# Exploring an antibody interface with a Microbacterium monooxygenase

The target is an antibiotic biosynthesis monooxygenase from an unclassified Microbacterium.

Target sequence (residues named without a prefix): MTPLSLTVGATVIWVQLRVRPAEEARFRAAAATLAERSLAEEVGCLQYDVVSLDEASCRYSIYEVYADEAALAAHRAAPHYAEWEAMAPSFFEEGGASIRIGVRMVPPSV

Starting antibody Fv (heavy chain H: and light chain L:, each numbered sequentially): VH: EVQLQQSGAELVRPGALVKLSCKASGFTITDYQMHWVKQRPEQGLEWIGRIDAEDGDIIYDPKFQGKASITADTSSNTAYLQLSSLTSEDTAVYYCARSFQGYWALYMDYWGQGTSVTVSS VL: DIQMTQSPASLSVSVGETVTITCRASENIGLSLAWYQQKQGKSPQLLVYAASYLKDGVPSRFSGSGSGTQYSLKINSLQSEDFGNYYCQHADFDSPSTFGGGTKLEIK

Computed backbone of the complex, before any changes:
Amino acid sequence: MTPLSLTVGATVIWVQLRVRPAEEARFRAAAATLAERSLAEEVGCLQYDVVSLDEASCRYSIYEVYADEAALAAHRAAPHYAEWEAMAPSFFEEGGASIRIGVRMVPPSV
Amino acid sequence: EVQLQQSGAELVRPGALVKLSCKASGFTITDYQMHWVKQRPEQGLEWIGRIDAEDGDIIYDPKFQGKASITADTSSNTAYLQLSSLTSEDTAVYYCARSFQGYWALYMDYWGQGTSVTVSS
Amino acid sequence: DIQMTQSPASLSVSVGETVTITCRASENIGLSLAWYQQKQGKSPQLLVYAASYLKDGVPSRFSGSGSGTQYSLKINSLQSEDFGNYYCQHADFDSPSTFGGGTKLEIK
């Protein structure tokens, strides 16, 4: 049996972010909390990476993996996501938060 | 400087097909989502659907599935709405709009001038 | 699909008054709500995004509020250019979008 974290066909979210420099500290703290709680509290959240792409320009990416679409829906309904959602528009430049959705074709090695 | 220029008014017969265009300038349509919105005379706004011109992903309101076809031509920076099997219920002004993404949500920040379609026998 | 119920359908008010328009979602949409203004014969224009954020260039007499299923657009000290139609909208990246039925704001 393939572990859930290694399943082909898992739902992948790739987020690209342009963070307002004045909000960067608040963003980093909130993003860390969101990642930690998503992994700890959601059985279907398999991976949650917050990545700095360019500190000088405050560009970040978030890579998220969910077991399936139902797990993604559970993430978006979670209390910790609601807390993030309340803050998130203040972190980003206008048009500075984009999302791609995909399907994992090649699972990571264990 | 962002502009969405829509094609001219259409007067068509029932059962016909019409294709409306929305040419973008001041931005590249592959960087945004492009939407189509219907407004019948003296009525509110109805969302038809949207296209992500970069990967071709399209979402329609179920009411327009089979009626509307949204496409994009990235080389001409133009989005299209095709309406088939026209009836009097399709008489409306049709708007195109681009949206920026605010995380999961899409917000239509620039709109075209609208194209009037009149279906008459 | 998510239904957006907007009220009132119309208001007749005087310049200088304060107006509140409400919008109710059929299920929790969080903060994913926009408000648009459409003046007669014109295209709609974005006023508010993410329930409470004013689009650049929108006067500060406009304010949005709410979360979950209940939202409001408030116009303080209404000006003559504010008359027209107002629409709320839920628009999500991966699902169909819906508009409220609209509110016509008229000069008394």

Every structure and binding effect described here is a prediction, and none has been measured.

## CDR-L3 and the base of CDR-H3

What happens when H:Ser99Ala, L:Phe93Tyr and L:Asp94Tyr enter the starting design together?

Result: Predicted affinity increases, and this variant becomes the parent for subsequent replacements. L:Tyr94 gives up the aspartate's salt bridge to Arg76, but keeps contact with Ile101, hydrogen bonds to its backbone and rests against Arg100. L:Tyr93 also meets Arg100, whereas the phenylalanine lies against Ile99 and Ile101. Neither serine nor alanine at H:99 holds a lasting target contact. A better fit along this target strand may explain the gain, though no single replacement can be credited.

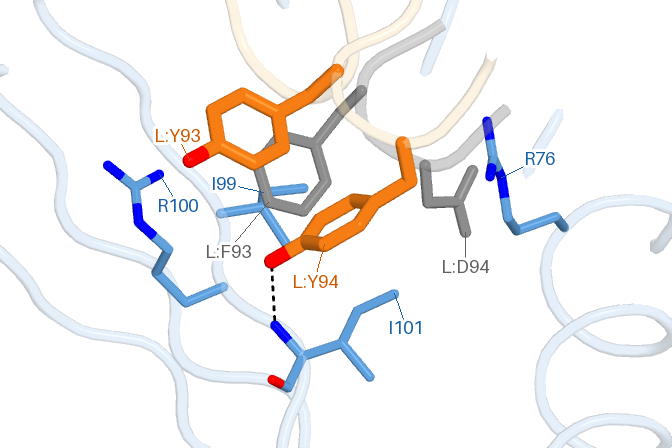
L:Asp94Tyr and L:Phe93Tyr, with old side chains in gray, new ones in orange, and target Arg76, Ile99, Arg100 and Ile101 in blue. The close-ups each come from a single predicted structure, whose polar contacts are dashed; the text follows the consensus of the predictions, so the two can differ.

What does H:Asp109Gln do at the end of CDR-H3?

Result: Predicted binding is greatly reduced. The aspartate sits near the similarly charged Glu94, and glutamine turns that apparent repulsion into a hydrogen bond. However, L:Lys55 loses its salt bridge to Glu94, and L:Tyr53 loses contact with Pro89. These losses may outweigh the local repair.

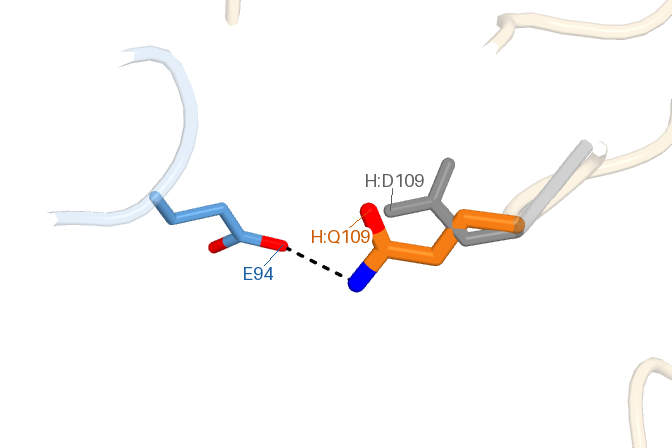
H:Asp109Gln beside target Glu94, with the old binder laid onto the new pose.

## CDR-H3 and its surroundings

How does a variant with H:Gln33Glu, H:Trp104Phe and L:Leu31Asn compare?

Result: It is inferior by the score. H:Trp104 nestles among Ile13, Leu72, Arg76, Ile99 and Ile101 and hydrogen bonds to Tyr81. The smaller phenylalanine loses that bond and no longer reaches Leu72 or Ile101, although its backbone bonds to Glu85. L:Asn31 keeps the leucine's contact with Ala86 but lets go of Glu85, while H:Glu33 loses a marginal contact with Arg100. Poorer filling of the tryptophan's site is one plausible contributor.

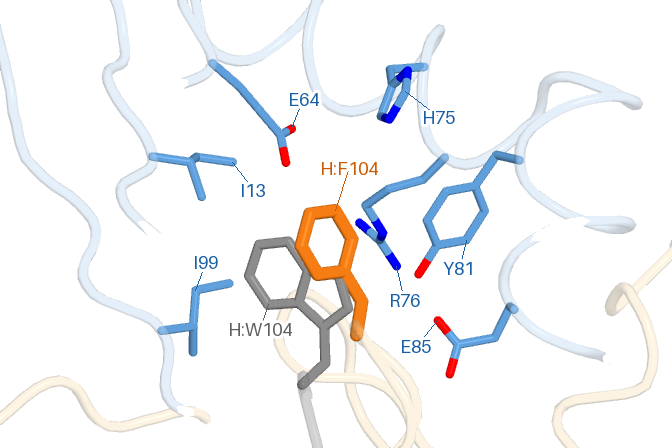
H:Trp104Phe among target Ile13, Arg76, Tyr81, Glu85 and Ile99.

What is the effect of the framework replacement L:Tyr49Arg?

Result: It is computed to be strongly unfavorable. The tyrosine has no persistent target contact, whereas arginine reaches Glu94, packing against it without a salt bridge. The binding pose moves, and despite some new contacts, H:Tyr103 separates from Tyr81 and Phe92, and H:Trp104 from Arg76. The cost may lie in this wider rearrangement.

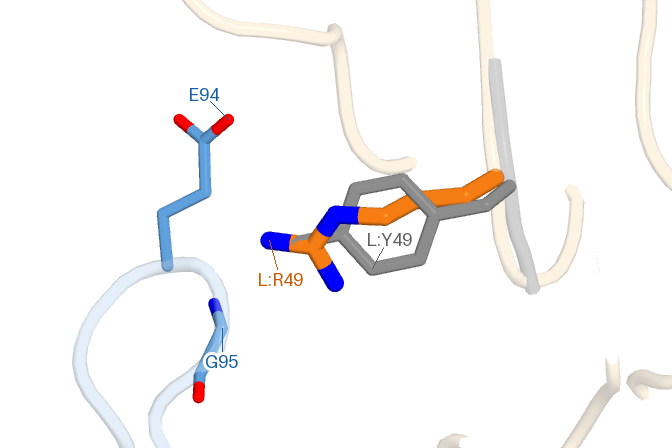
L:Tyr49Arg near target Glu94 and Gly95, with the old binder superimposed on the new pose.

How does H:Phe100Met fare in CDR-H3?

Result: Predicted affinity decreases sharply. The parent's phenylalanine lies against Glu94 and Gly95, where the lack of a glycine side chain can let a flat ring approach the backbone. Flexible methionine may be a poor substitute for that shape, but the variant cannot be placed reliably enough to tell.

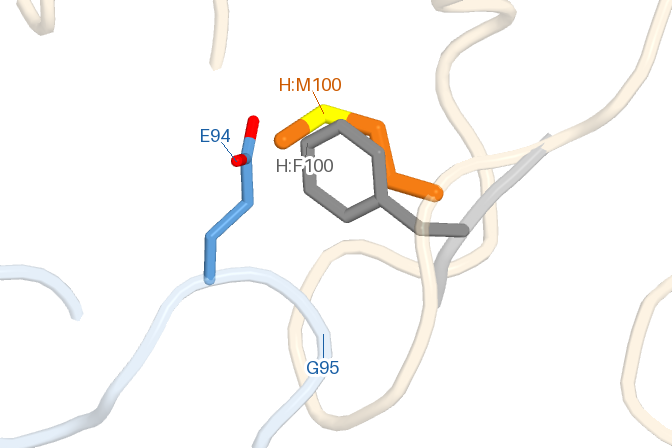
H:Phe100Met beside target Glu94 and Gly95, with the variant laid onto the parent's pose.

What follows from combining L:Gly30Ser, L:Lys55Asn and L:Asp92Thr?

Result: The combination is predicted to be highly deleterious. In the parent, L:Lys55 forms a salt bridge with Glu94 and L:Asp92 with Arg76, while L:Gly30 only grazes Glu85. Neutral replacements cannot preserve those charge pairs, which may explain the decline. The variant's pose is too uncertain to reveal new contacts.

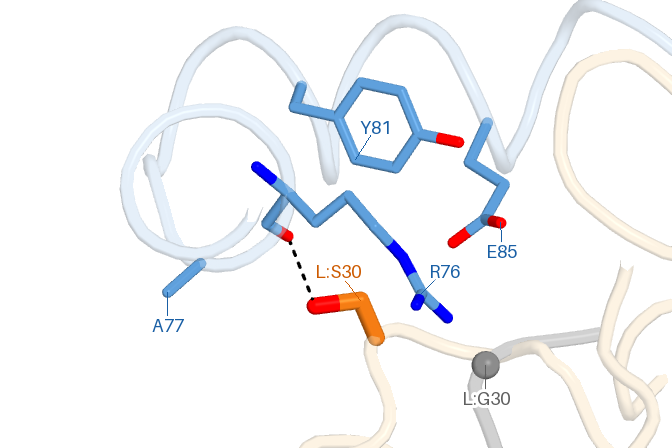
L:Gly30Ser with target Arg76, Ala77, Tyr81 and Glu85.

## The middle of CDR-H3 and neighboring loops

What does H:Gln101Leu change?

Result: Predicted binding is markedly reduced. The glutamine rests against Ser98 and hydrogen bonds to Arg100 and the backbone of Ile99. Leucine is similar in size, but its side chain cannot hydrogen bond, which probably suits this strand poorly. No dependable pose emerges for the variant.

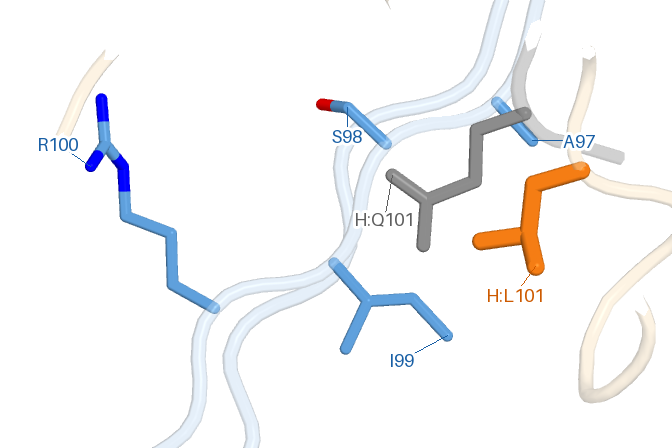
H:Gln101Leu alongside target Ala97, Ser98, Ile99 and Arg100.

How do H:Phe100Tyr, H:Tyr103Val and L:Ala50Leu perform together?

Result: This variant is far inferior by the score. The parent's H:Tyr103 contacts Val15, Tyr81, Trp84, Phe92 and Ile99, a largely hydrophobic pocket that valine is probably too short to fill. The other replacements add a hydroxyl to the ring beside Glu94 and Gly95 and enlarge the alanine beside Pro89. The new complex is uncertain, and these effects cannot be separated.

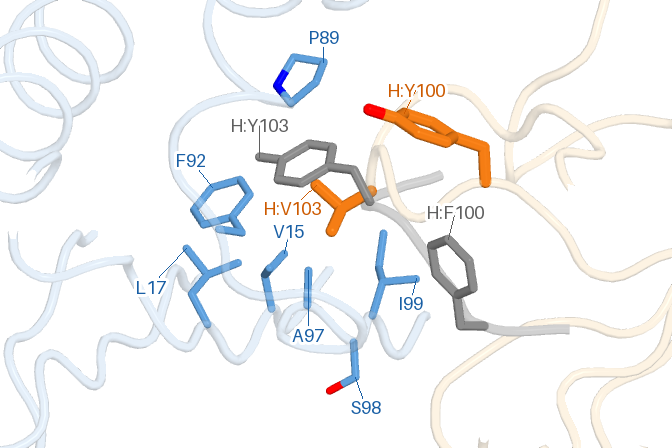
H:Tyr103Val and H:Phe100Tyr with target Val15, Leu17, Pro89, Phe92 and Ile99.

What about H:Tyr103Asn alone?

Result: There is a large decrease in predicted affinity. Besides filling its pocket, the tyrosine hydrogen bonds to Trp84 and pairs its backbone with that of Ala97. The asparagine variant yields no trustworthy pose, but as an isolated change it suggests that a small polar side chain cannot stand in for the ring.

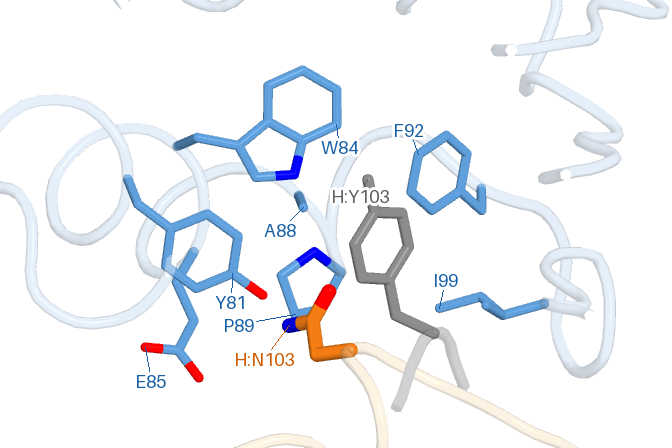
H:Tyr103Asn with target Tyr81, Trp84, Phe92 and Ile99.

Where does the combination of H:Asp52Asn, H:Phe100Tyr and H:Trp104Phe lead?

Result: It is computed to be very unfavorable. Asparagine removes the charge that pairs H:Asp52 with Arg100, phenylalanine lacks the ring nitrogen that lets tryptophan donate a hydrogen bond, and the ring facing Gly95 becomes more polar. Any of these could matter, and the variant's placement is too doubtful to decide among them.

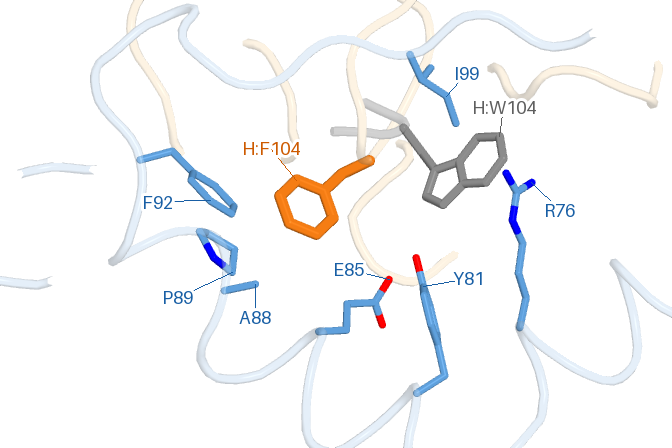
H:Trp104Phe with target Arg76, Tyr81, Glu85 and Ile99.

What comes of H:Tyr103Phe together with L:Tyr93Asn and L:Tyr94Val?

Result: Predicted binding is substantially reduced. H:Phe103 stays in the pocket and adds Ile62, but the hydrogen bonds to Trp84 and Ala97 give way to a backbone bond with Glu85. In CDR-L3, both smaller residues leave Arg100. L:Asn93 merely brushes Ile99, and L:Val94 touches Ile101 without bonding to its backbone. An occupied pocket is apparently not enough to offset the other changes.

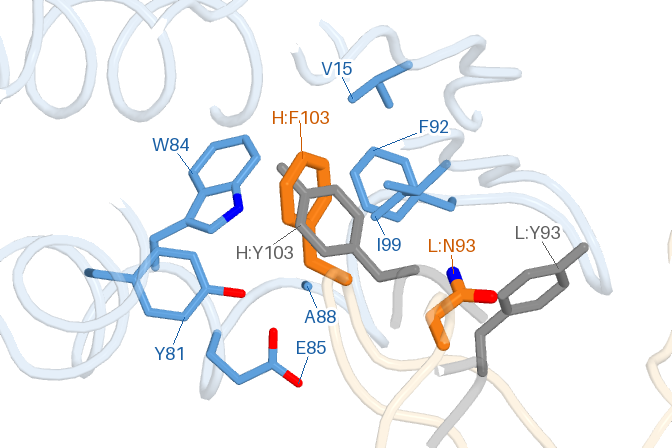
H:Tyr103Phe and L:Tyr93Asn with target Val15, Tyr81, Trp84, Glu85, Phe92 and Ile99.

How does the interface respond to H:Gln101Tyr?

Result: The replacement is predicted to be strongly deleterious. Tyrosine can hydrogen bond, but its long, rigid ring may be unable to reproduce glutamine's fit against Ser98, Ile99 and Arg100. As with leucine, the pose is unresolved. Together, these variants suggest that both shape and polarity matter here.

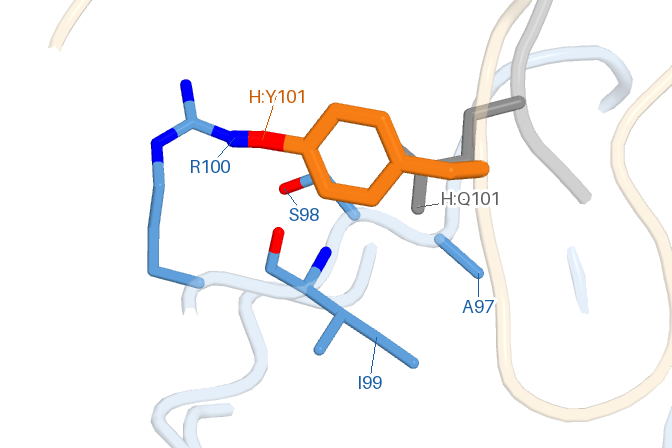
H:Gln101Tyr alongside target Ala97, Ser98, Ile99 and Arg100.

What if H:Gln101Asp accompanies the reversions H:Ala99Ser and L:Tyr94Asp?

Result: Predicted affinity decreases. H:Asp101 contacts Ala97 and Ile99 but lacks glutamine's hydrogen bonds to Ile99 and Arg100. L:Asp94 recovers the salt bridge to Arg76 while giving up the tyrosine's hold on Arg100 and Ile101, and position H:99 still has no stable target partner. Fewer hydrogen bonds along the strand are a plausible cause.

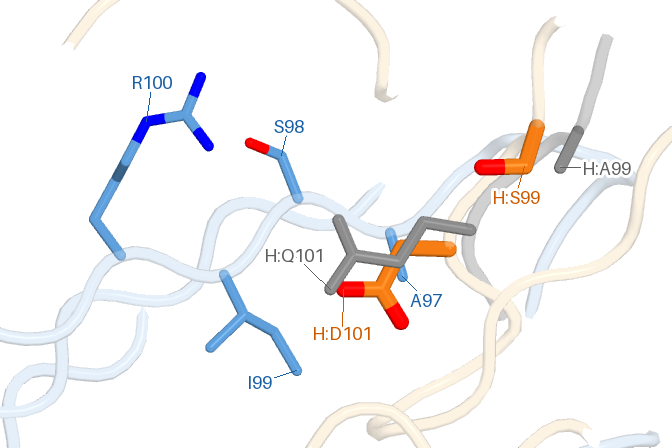
H:Gln101Asp and H:Ala99Ser with target Ala97, Ser98, Ile99 and Arg100.

What does H:Gly102Leu do in the same loop?

Result: Predicted binding is greatly improved, and this variant becomes the parent. Glycine only skims Ala97, whereas leucine reaches Pro89, and the neighboring H:Gln101, H:Tyr103 and H:Trp104 keep most of their contacts. Proline's nonpolar ring is a natural partner for leucine, so the gain probably comes from burying more hydrophobic surface. Replacing glycine may also make the loop less flexible.

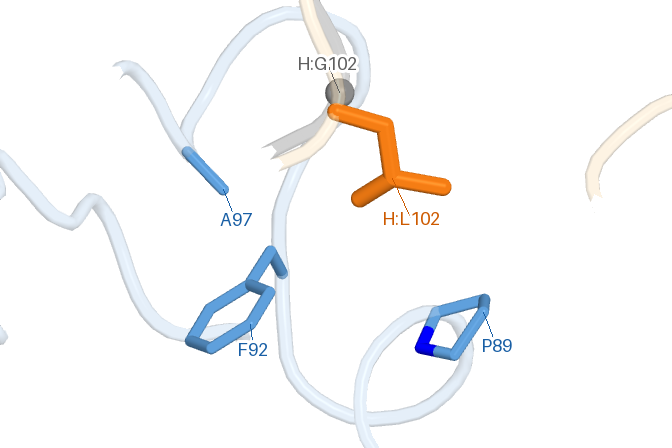
H:Gly102Leu with target Pro89, Phe92 and Ala97.

## The light-chain loops and H:Phe100

How do L:Gly30His, L:Tyr53Trp and L:Tyr94Ile affect this parent?

Result: The set is computed to be highly unfavorable. L:His30 extends beyond glycine's reach to lie against Arg76 and Glu85 and bond to the Arg76 backbone. L:Trp53 keeps Pro89 and adds Ser90, but loses the tyrosine's bond to the Ala86 backbone. L:Ile94 has only glancing contacts with Arg76 and Ile101.

Elsewhere, Arg100 gains salt bridges to H:Glu54 and H:Asp55 but loses its bond to H:Gln101 and its packing with L:Tyr93. The added contacts apparently do not compensate for those lost.

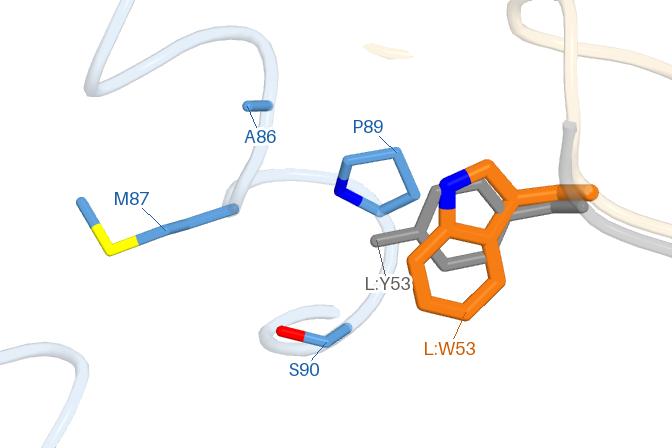
L:Tyr53Trp beside target Ala86, Met87, Pro89 and Ser90.

What is the combined effect of H:Phe100Tyr, L:Asp92Arg and L:Tyr93Leu?

Result: Predicted affinity decreases steeply. H:Tyr100 preserves the ring's contacts with Glu94 and Gly95, but L:Arg92 replaces a salt bridge with a positive charge close to Arg76. L:Leu93 settles against Ile99 instead of bonding to Arg100, and the neighboring L:Tyr94 loses its Arg100 contact and its bond to Ile101. Charge repulsion and a disturbed CDR-L3 are likely contributors, though neither is isolated.

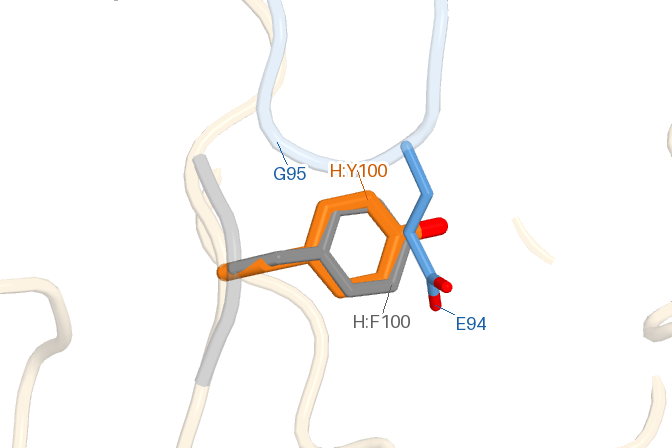
H:Phe100Tyr beside target Glu94 and Gly95.

## The interface as a whole

The best design carries H:Ser99Ala, H:Gly102Leu, L:Phe93Tyr and L:Asp94Tyr. It is far superior to the start by the score, and its interface is predicted with confidence.

Final sequence: VH: EVQLQQSGAELVRPGALVKLSCKASGFTITDYQMHWVKQRPEQGLEWIGRIDAEDGDIIYDPKFQGKASITADTSSNTAYLQLSSLTSEDTAVYYCARAFQLYWALYMDYWGQGTSVTVSS VL: DIQMTQSPASLSVSVGETVTITCRASENIGLSLAWYQQKQGKSPQLLVYAASYLKDGVPSRFSGSGSGTQYSLKINSLQSEDFGNYYCQHADYYSPSTFGGGTKLEIK

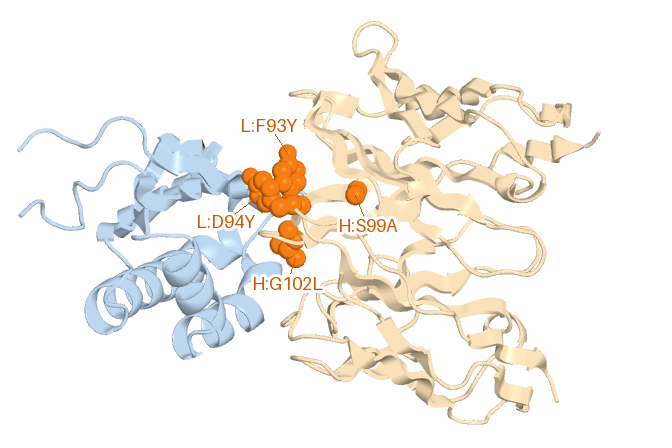
The whole final complex, with the target in pale blue, the binder in pale orange and side chains that differ from the start as orange spheres.

The predictions favor a largely hydrophobic CDR-H3 with a well-placed polar residue. Single replacements support phenylalanine at H:100 against Glu94 and Gly95, glutamine at H:101 bonding to Ile99 and Arg100, leucine at H:102 against Pro89, and tyrosine at H:103 in the pocket lined by Val15, Trp84 and Phe92.

Evidence from combined replacements is less direct. It favors tryptophan at H:104 between Ile13, Leu72 and Tyr81, and tyrosines at L:93 and L:94 along Arg100 and Ile101. It also favors keeping complementary charges: H:Asp52 for Arg100, L:Lys55 for Glu94 and L:Asp92 for Arg76.

The predictions argue against shrinking the CDR-H3 aromatics, sacrificing hydrogen bonds to the target strand, neutralizing or reversing those paired charges, and placing arginine at L:49. They even prefer aspartate to glutamine at H:109, despite the nearby Glu94, so each new contact is best weighed against what it displaces.